# Nanobody design against an oomycete SGNH hydrolase-type esterase domain-containing protein

Target sequence: MDGWQRCRITDVLGVRNSPRWLVDYALPTFETEIKMQYAPTLVTVFLGANDAALTTGPNARQHVPLDEFRENLVHIIRSITPLLPPRAKILLITPPAVIDSTRSNGDRSNDAAGEYARACVDVASAENVAVVDLHTYFNSNYPVEGERKAFFSDGLHLSAQGNYVTAQLIEAAMNRILDAVDLAHIGGLQLPGFQSLPLAT

Starting nanobody, numbered sequentially along its chain: QVQLVESGGGLVQPGGRLRLSCAASGFTESILLTQWYRQSPGTERELVAAIIMRTGDTDYGDSVKGRFTISRDNAKTTVYLEMNSLKPEDTATYYCSALTFEENYWGRGTQVTVSS

Computed backbone of the complex, before any changes:
């Protein structure tokens, strides 16, 4: 449903290893679908949580060096942009916070997630696209780890409260970057008549 | 001039009840989430209860489930914590917090003491 008028890179392409996999193998498929099926109003790019996996932990194979992550993210944005309608917007979403005390196996850390979140923010600024900085939002508003825990079910994945807050931040970002016509269009296309959606050209 | 003011704390015997209030004023944007936290000296602050202001959906810390109830008034300016079957372990300073799109605000806290 979200894929007809909104496109989330992580949802469409299911990246396991990095934005590099998206660039090399998944973007050509995405390009074909855009040209053949639909013209999104908004593309969300929610990447970096796995790329920030620590090199010394059990998830080290997910790790992508920070400079490579930055370059891959720029490449994704620049590859997507010409495929989109002129009015379409791209919204980056950073990795969220991590609760270090729950990650005793050494798979993630809040500091590492922060480095990748900073890279997302820097890329967004350089490429003139919008960003929701989840990492700063949670850490600035809940600087004490015990306070922050409520938003993460296992210290890594968002809890019900965390998901709600994140959804509200994304909605607020959409309200800032999309006009009323585009917002109504997204809201009005909740899969009641999927066969009647126009094909993208 | 954003303010969160807790009230209703005090001394109560084990098995007793109290009702805490958190009154919000001066907010220029919507409150997304209101939470109650508590802290005893020498411990970390812990979540007691939360309410999503738009939907009324609630969540509770494990140690208070079934004994405490969080609610809000119709105007969504005051949030309550009904505390039943109080135990000595519930003795703490109780803090209200209100999360907006920009930041999280904290009250100054109200003391609850459960003692015979």
């Amino acid at each position: 449903m979200d894929g007809w008028q909104r496109c989330r890179i992580t949802d469409v392409l299911g990246v396991r290893n990095s934005p590099r996999w998206l660039v090399d193998y998944a973007l050509p498929t995405f390009e074909t679908e855009i040209k053949m099926q639909y013209a999104p109003t908004l593309v969300t790019v929610f990447l970096g949580a796995n790329d920030a996996a620590l090199t010394t932990g059990p998830n080290a194979r997910q790790h992508v060096p920070l400079d490579e992550f930055r370059e891959n993210l720029v490449h994704i944005i620049r590859s997507i942009t010409p495929l989109l309608p002129p009015r379409a917007k791209i919204l980056l979403i950073t990795p969220p916070a991590v609760i270090d005390s729950t990650r005793s196996n050494g798979d993630r850390s809040n500091d590492a997630a922060g480095e990748y979140a900073r890279a997302c923010v820097d890329v967004a600024s350089a490429e003139n696209v919008a960003v929701v900085d989840l990492h700063t939002y949670f850490n600035s508003n809940y600087p004490v780890e015990g306070e922050r825990k409520a938003f993460f079910s296992d210290g890594l994945h968002l809890s019900a409260q965390g998901n709600y807050v994140t959804a509200q931040l994304i909605e607020a970002a959409m309200n800032r970057i999309l006009d009323a016509v585009d917002l109504a269009h997204i809201g009005g296309l909740q899969l009641p008549g999927f066969q009647s959606l126009p094909l993208a050209t | 001039q954003v303010q969160l003011v807790e009230s209703g704390g005090g001394l109560v015997q084990p098995g007793g009840r109290l009702r805490l209030s958190c009154a919000a004023s001066g907010f220029t944007e919507s409150i997304l989430l209101t939470q109650w936290y508590r802290q005893s000296p020498g411990t970390e602050r812990e979540l007691v209860a939360a309410i999503i202001m738009r939907t009324g959906d609630t969540d509770y810390g494990d140690s208070v489930k079934g004994r405490f109830t969080i609610s809000r008034d119709n105007a969504k300016t005051t949030v309550y914590l009904e505390m039943n079957s109080l135990k000595p372990e519930d003795t703490a300073t109780y803090y209200c917090s209100a999360l907006t799109f920009e930041e999280n605000y904290w009250g100054r806290g109200t003391q609850v003491t459960v003692s015979s």

All structures and outcomes here are computed predictions, not experimental measurements.

## The CDR3 and CDR1 contacts

Problem: In round 1, how does changing the binder's asparagine 104 to aspartate stack up against the running best, the starting design?

Solution: Far behind it in predicted binding. Asn104, in CDR3, lies against the target's Asn141 and Tyr142, hydrogen bonding to Asn141 through a backbone contact and also to Tyr142. The variant cannot be placed reliably. Aspartate has nearly the same shape, so its negative charge or missing side-chain hydrogen donor is the likely trouble.

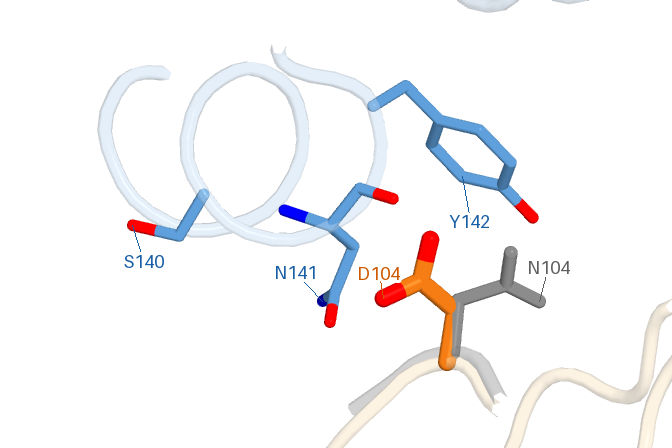
Asparagine 104 (gray) to aspartate (orange), overlaid on the earlier pose, with the target's Ser140, Asn141 and Tyr142 in blue. Each close-up shows one of several predicted models, with close polar atoms joined by dashes; the text follows the consensus of the predictions, so the two can differ.

Problem: In round 2, after changing leucine 32 to lysine, does the binder bind more or less avidly?

Solution: Much less avidly, the prediction suggests. The binder's Leu32, in CDR1, rests on the target's Gln168, whereas lysine yields no dependable binding arrangement. A flexible, charged chain may be a poor substitute for a compact nonpolar one, even beside a polar partner.

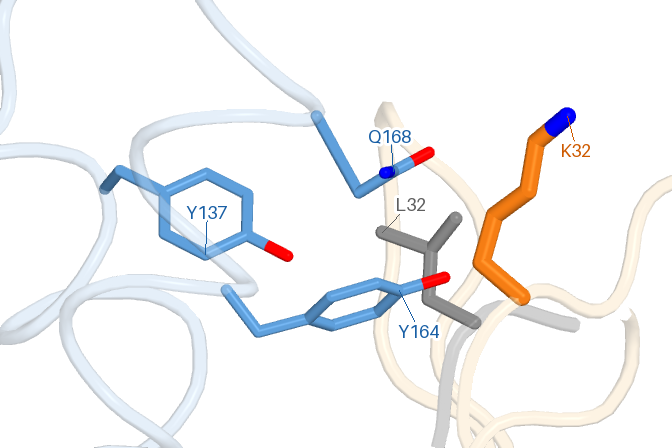
Leucine 32 to lysine, near the target's Tyr137, Tyr164 and Gln168.

Problem: In round 3, does changing asparagine 104 to threonine make a weaker or stronger partner for the target?

Solution: Weaker, as modelled, with an uncertain docking position. Threonine stays neutral and polar, but it is shorter and branches next to the backbone. It may be unable to reproduce asparagine's hydrogen bond to the target's Tyr142.

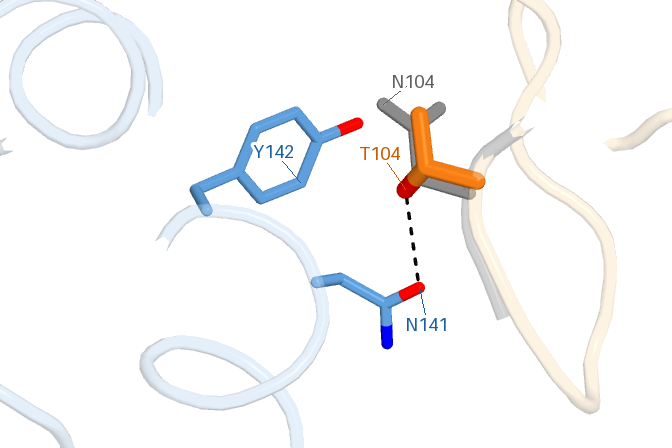
Asparagine 104 to threonine, beside the target's Asn141 and Tyr142.

Problem: For round 4, true or false: changing leucine 99 to tyrosine would cost the binder some of its binding.

Solution: True; the predicted loss is large. The binder's Leu99, in CDR3, nestles among the target's Tyr137, Asn141, Tyr142, Phe151 and Val165. The tyrosine variant has no trustworthy placement. This largely hydrophobic pocket probably lacks room for a ring tipped with a hydroxyl.

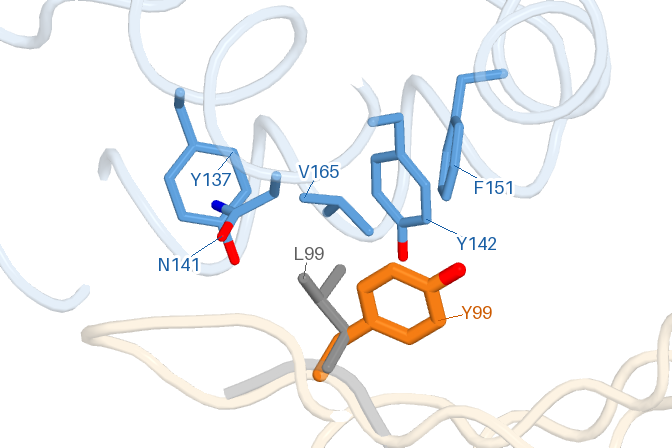
Leucine 99 to tyrosine, overlaid on the earlier pose among the target's Tyr137, Asn141, Tyr142, Phe151 and Val165.

Problem: For round 5, determine whether changing leucine 32 to proline retains, exceeds or falls short of the running best's binding.

Solution: It falls far short in the prediction, and how it would dock is unclear. Proline is nonpolar, but lacks leucine's reach toward the target's Gln168. It also restricts the backbone, which could distort CDR1.

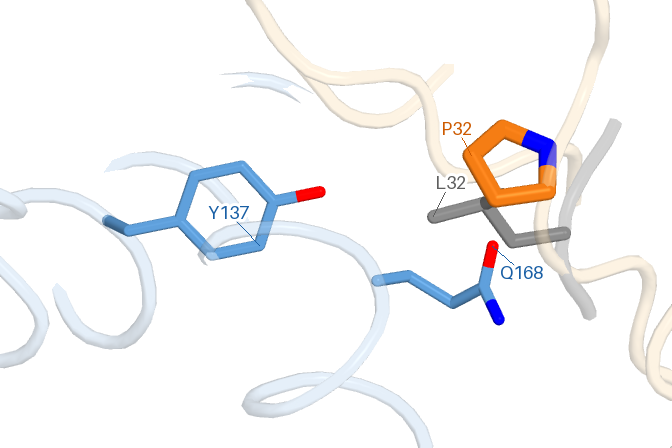
Leucine 32 to proline, near the target's Tyr137 and Gln168.

Problem: In round 6, how does changing leucine 33 to arginine stack up against the running best?

Solution: Far behind it in computed binding. The binder's Leu33, in CDR1, leans on the target's Phe151 and Gln161. With arginine, no convincing complex emerges. A long, positively charged side chain is plausibly hard to bury against these uncharged neighbors.

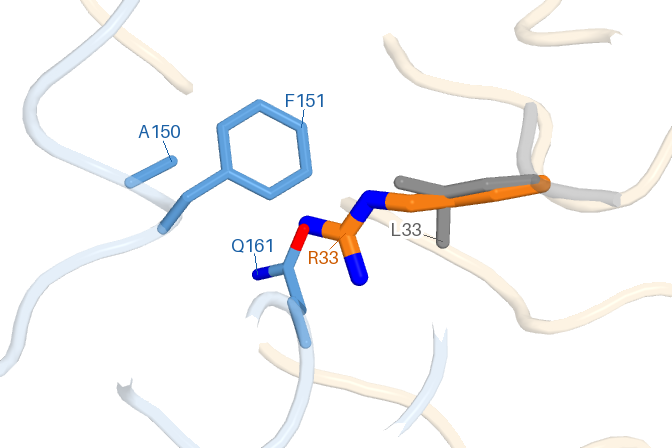
Leucine 33 to arginine, overlaid on the earlier pose near the target's Ala150, Phe151 and Gln161.

Problem: In round 7, after changing asparagine 104 to phenylalanine, does the binder bind more or less avidly?

Solution: Much less avidly, by prediction, and without a settled orientation. Phenylalanine adds bulk beside the target's Asn141 and Tyr142 and offers no side-chain hydrogen bonds. Together with aspartate and threonine, it suggests that this site needs both the size and the chemistry of a small neutral amide.

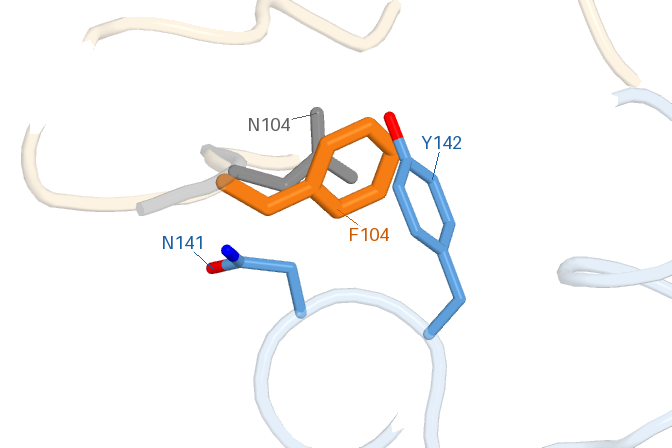
Asparagine 104 to phenylalanine, overlaid on the earlier pose beside the target's Asn141 and Tyr142.

Problem: In round 8, does changing leucine 99 to isoleucine make a weaker or stronger partner?

Solution: A much weaker one is predicted, with no reliable fit to the target. Isoleucine matches leucine in size and oily character but branches closer to the backbone. Shape therefore seems to matter in the pocket around the target's Phe151 and Val165, or to the loop that enters it.

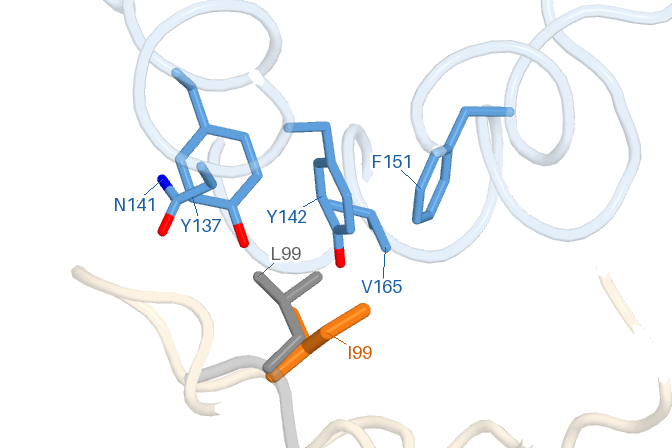
Leucine 99 to isoleucine, among the target's Tyr137, Asn141, Tyr142, Phe151 and Val165.

## Around the target's Gln161

Problem: For round 9, true or false: changing aspartate 59 to serine would cost the binder some of its binding.

Solution: True; predicted binding drops. The binder's Asp59, in CDR2, hydrogen bonds to the target's Gln161, and so does Ser59. The contacts alone do not explain the loss, although a charged carboxylate may accept that bond more strongly than a hydroxyl does.

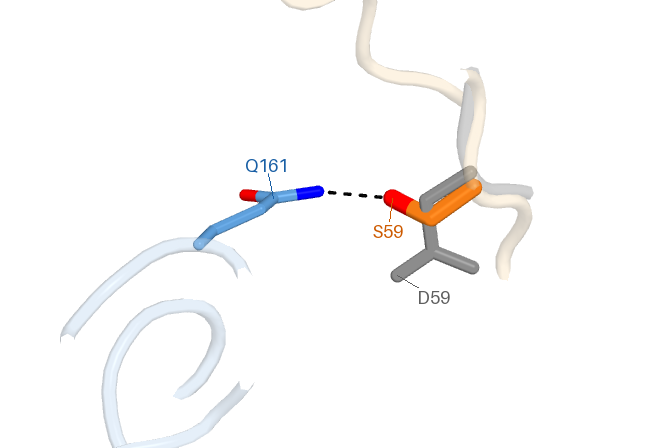
Aspartate 59 to serine, beside the target's Gln161.

Problem: For round 10, determine whether changing glutamine 35 to arginine retains, exceeds or falls short of the running best's binding.

Solution: It is predicted to fall far short. The binder's Gln35, in CDR1, bridges the target's Tyr142 and Gln161 with hydrogen bonds, while the arginine variant's position remains unresolved. Glutamine can both donate and accept such bonds; arginine essentially only donates and may be too long for the space.

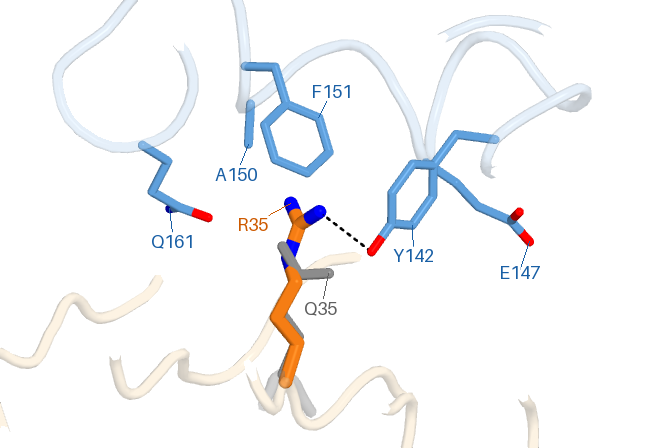
Glutamine 35 to arginine, near the target's Tyr142, Glu147, Ala150, Phe151 and Gln161.

Problem: In round 11, how does changing leucine 33 to phenylalanine stack up against the running best?

Solution: Behind it in modelled binding. Phe33 keeps leucine's contacts with the target's Phe151 and Gln161, but the binder's Gln35 loses its hydrogen bond to Gln161. The ring may crowd its neighbors. It fares less badly than arginine, consistent with a preference for modestly sized nonpolar side chains.

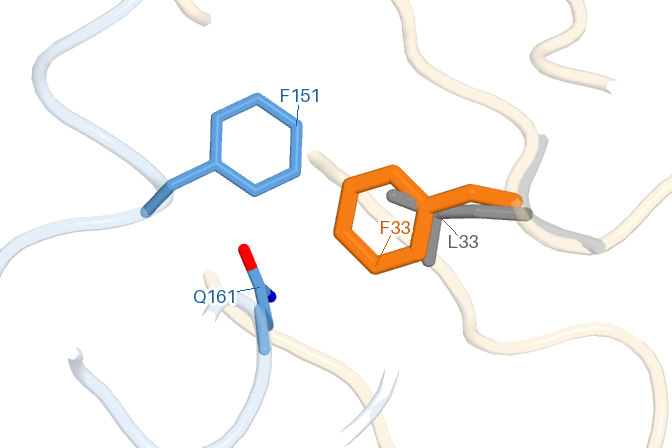
Leucine 33 to phenylalanine, against the target's Phe151 and Gln161.

## Along CDR3

Problem: In round 12, after changing glutamate 102 to leucine, does the binder bind more or less avidly?

Solution: Much less avidly, the calculation indicates. The binder's Glu102 only grazes the target's Asn141, yet the leucine variant cannot be docked with any certainty. So slight a contact does not explain this; glutamate might instead help maintain the loop's shape.

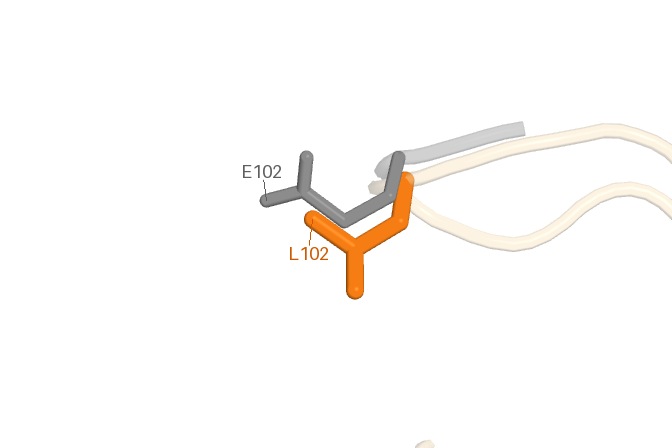
Glutamate 102 to leucine, with no target residue close enough to be drawn.

Problem: In round 13, does changing leucine 99 to asparagine make a weaker or stronger partner?

Solution: Much weaker, as predicted, with no well-defined complex. Asparagine branches like leucine but would bring a polar amide among the target's aromatic rings and Val165. Read alongside tyrosine and isoleucine, this suggests that the pocket wants leucine's size, shape and hydrophobicity together.

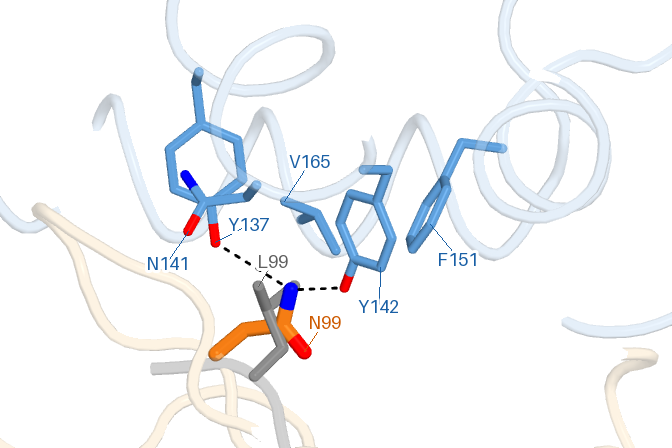
Leucine 99 to asparagine, among the target's Tyr137, Asn141, Tyr142, Phe151 and Val165.

Problem: For round 14, true or false: changing glutamate 103 to glutamine would cost the binder some of its binding.

Solution: False; the predicted gain is large, and this variant becomes the running best. At the binder's position 103, both residues merely brush the target's Asn141, so the contacts do not account for it. Removing a negative charge while keeping the shape may ease repulsion, either from the target or from the binder's own Glu102.

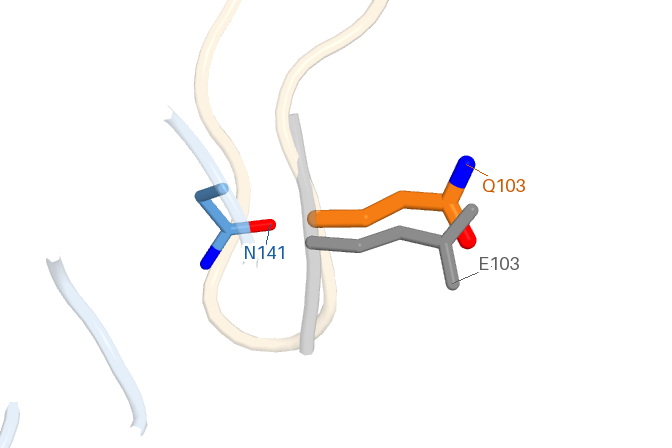
Glutamate 103 to glutamine, near the target's Asn141.

Problem: For round 15, determine whether changing phenylalanine 101 to threonine retains, exceeds or falls short of the running best's binding.

Solution: It exceeds it in the prediction and becomes the running best, carrying Gln103 forward. The binder's Phe101 lies against the target's Gln168 and Ala172, whereas Thr101 meets Leu169. Elsewhere, the binder's Gln35 and Tyr37 gain close contact with the target's Tyr142, while Gln35 gives up its hydrogen bond to Gln161. The smaller side chain may let the binder settle more snugly. That bond also disappears in round 11, so losing it need not by itself decide an outcome.

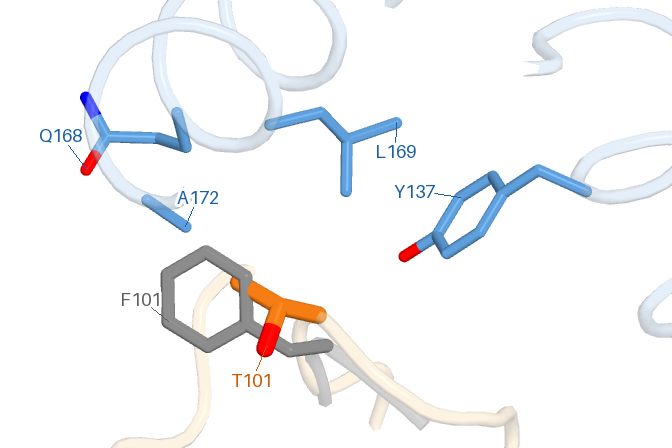
Phenylalanine 101 to threonine, near the target's Tyr137, Gln168, Leu169 and Ala172.

## Facing the target's Tyr164 and Gln168

Problem: In round 16, how does changing arginine 54 to lysine stack up against the running best?

Solution: Roughly level in predicted binding, so Arg54 stays. This CDR2 residue hydrogen bonds to the target's Tyr164 in the starting design, but now only skims Tyr164 and Gln168. Lysine keeps the positive charge and a faint contact with Tyr164, so there is probably little to gain or lose.

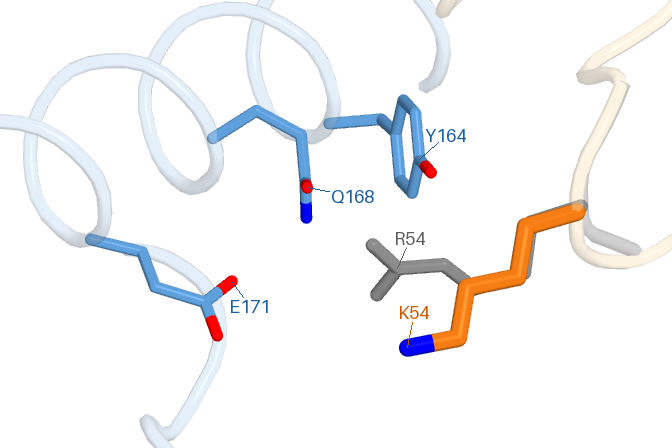
Arginine 54 to lysine, near the target's Tyr164, Gln168 and Glu171.

Problem: In round 17, after changing leucine 32 to phenylalanine, does the binder bind more or less avidly?

Solution: Much less avidly, according to the model, so Leu32 stays. Phe32 still touches the target's Gln168, but the binder's Leu99 loses contact with the target's Phe151, and its Thr101 with Leu169. The ring may wedge CDR3 away from the surface. With the lysine and proline results, this points to a close fit for leucine.

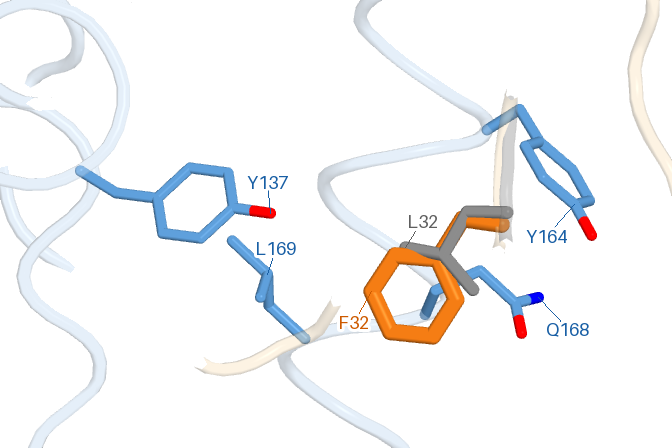
Leucine 32 to phenylalanine, near the target's Tyr137, Tyr164, Gln168 and Leu169.

## What this target wants

The best design overall comes from round 15 and combines glutamate 103 to glutamine with phenylalanine 101 to threonine. It is predicted to bind far better than the start, through a confidently modelled interface.

Final sequence: QVQLVESGGGLVQPGGRLRLSCAASGFTESILLTQWYRQSPGTERELVAAIIMRTGDTDYGDSVKGRFTISRDNAKTTVYLEMNSLKPEDTATYYCSALTTEQNYWGRGTQVTVSS

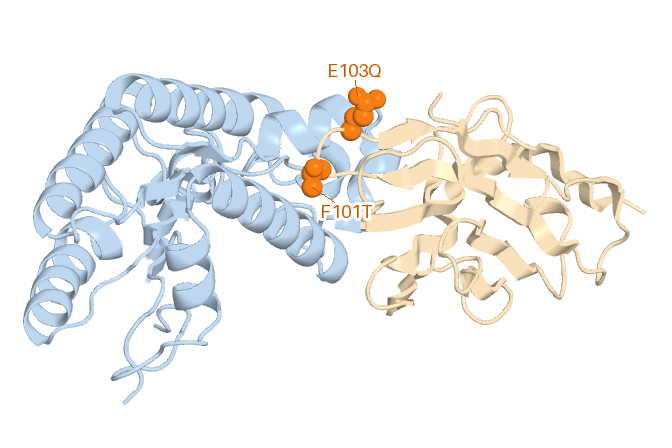
The final complex, with the target pale blue, the binder pale orange and the changed side chains as orange spheres.

The predictions favor a binder with leucine at 99, filling the pocket formed by the target's Tyr137, Asn141, Tyr142, Phe151 and Val165. They also favor leucines at 32, against the target's Gln168, and at 33, against Phe151 and Gln161. Neutral amides suit the binder's positions 35 and 104, where glutamine and asparagine hydrogen bond to the target's Tyr142.

In CDR3, the predictions prefer the small threonine at 101, neutral glutamine at 103 and glutamate at 102. In CDR2, aspartate beats serine at 59, while arginine and lysine serve about equally at 54.

Other modelled contacts go untested by any change. The binder's Arg45 forms a salt bridge with the target's Glu147, its Tyr37 and Trp106 lie against Tyr142 and Glu147, and its Thr100 makes a backbone hydrogen bond to Tyr137. Its Glu44, Leu47 and Ile52 meet the target's Val144, Ala150 and Tyr164, respectively.

The predictions argue against aromatic rings at the binder's positions 32, 33, 99 and 104, positive charge at 32, 33 and 35, and negative charge at 103 and 104. They also discourage proline at 32, threonine at 104, leucine at 102, and even close look-alikes of leucine at 99.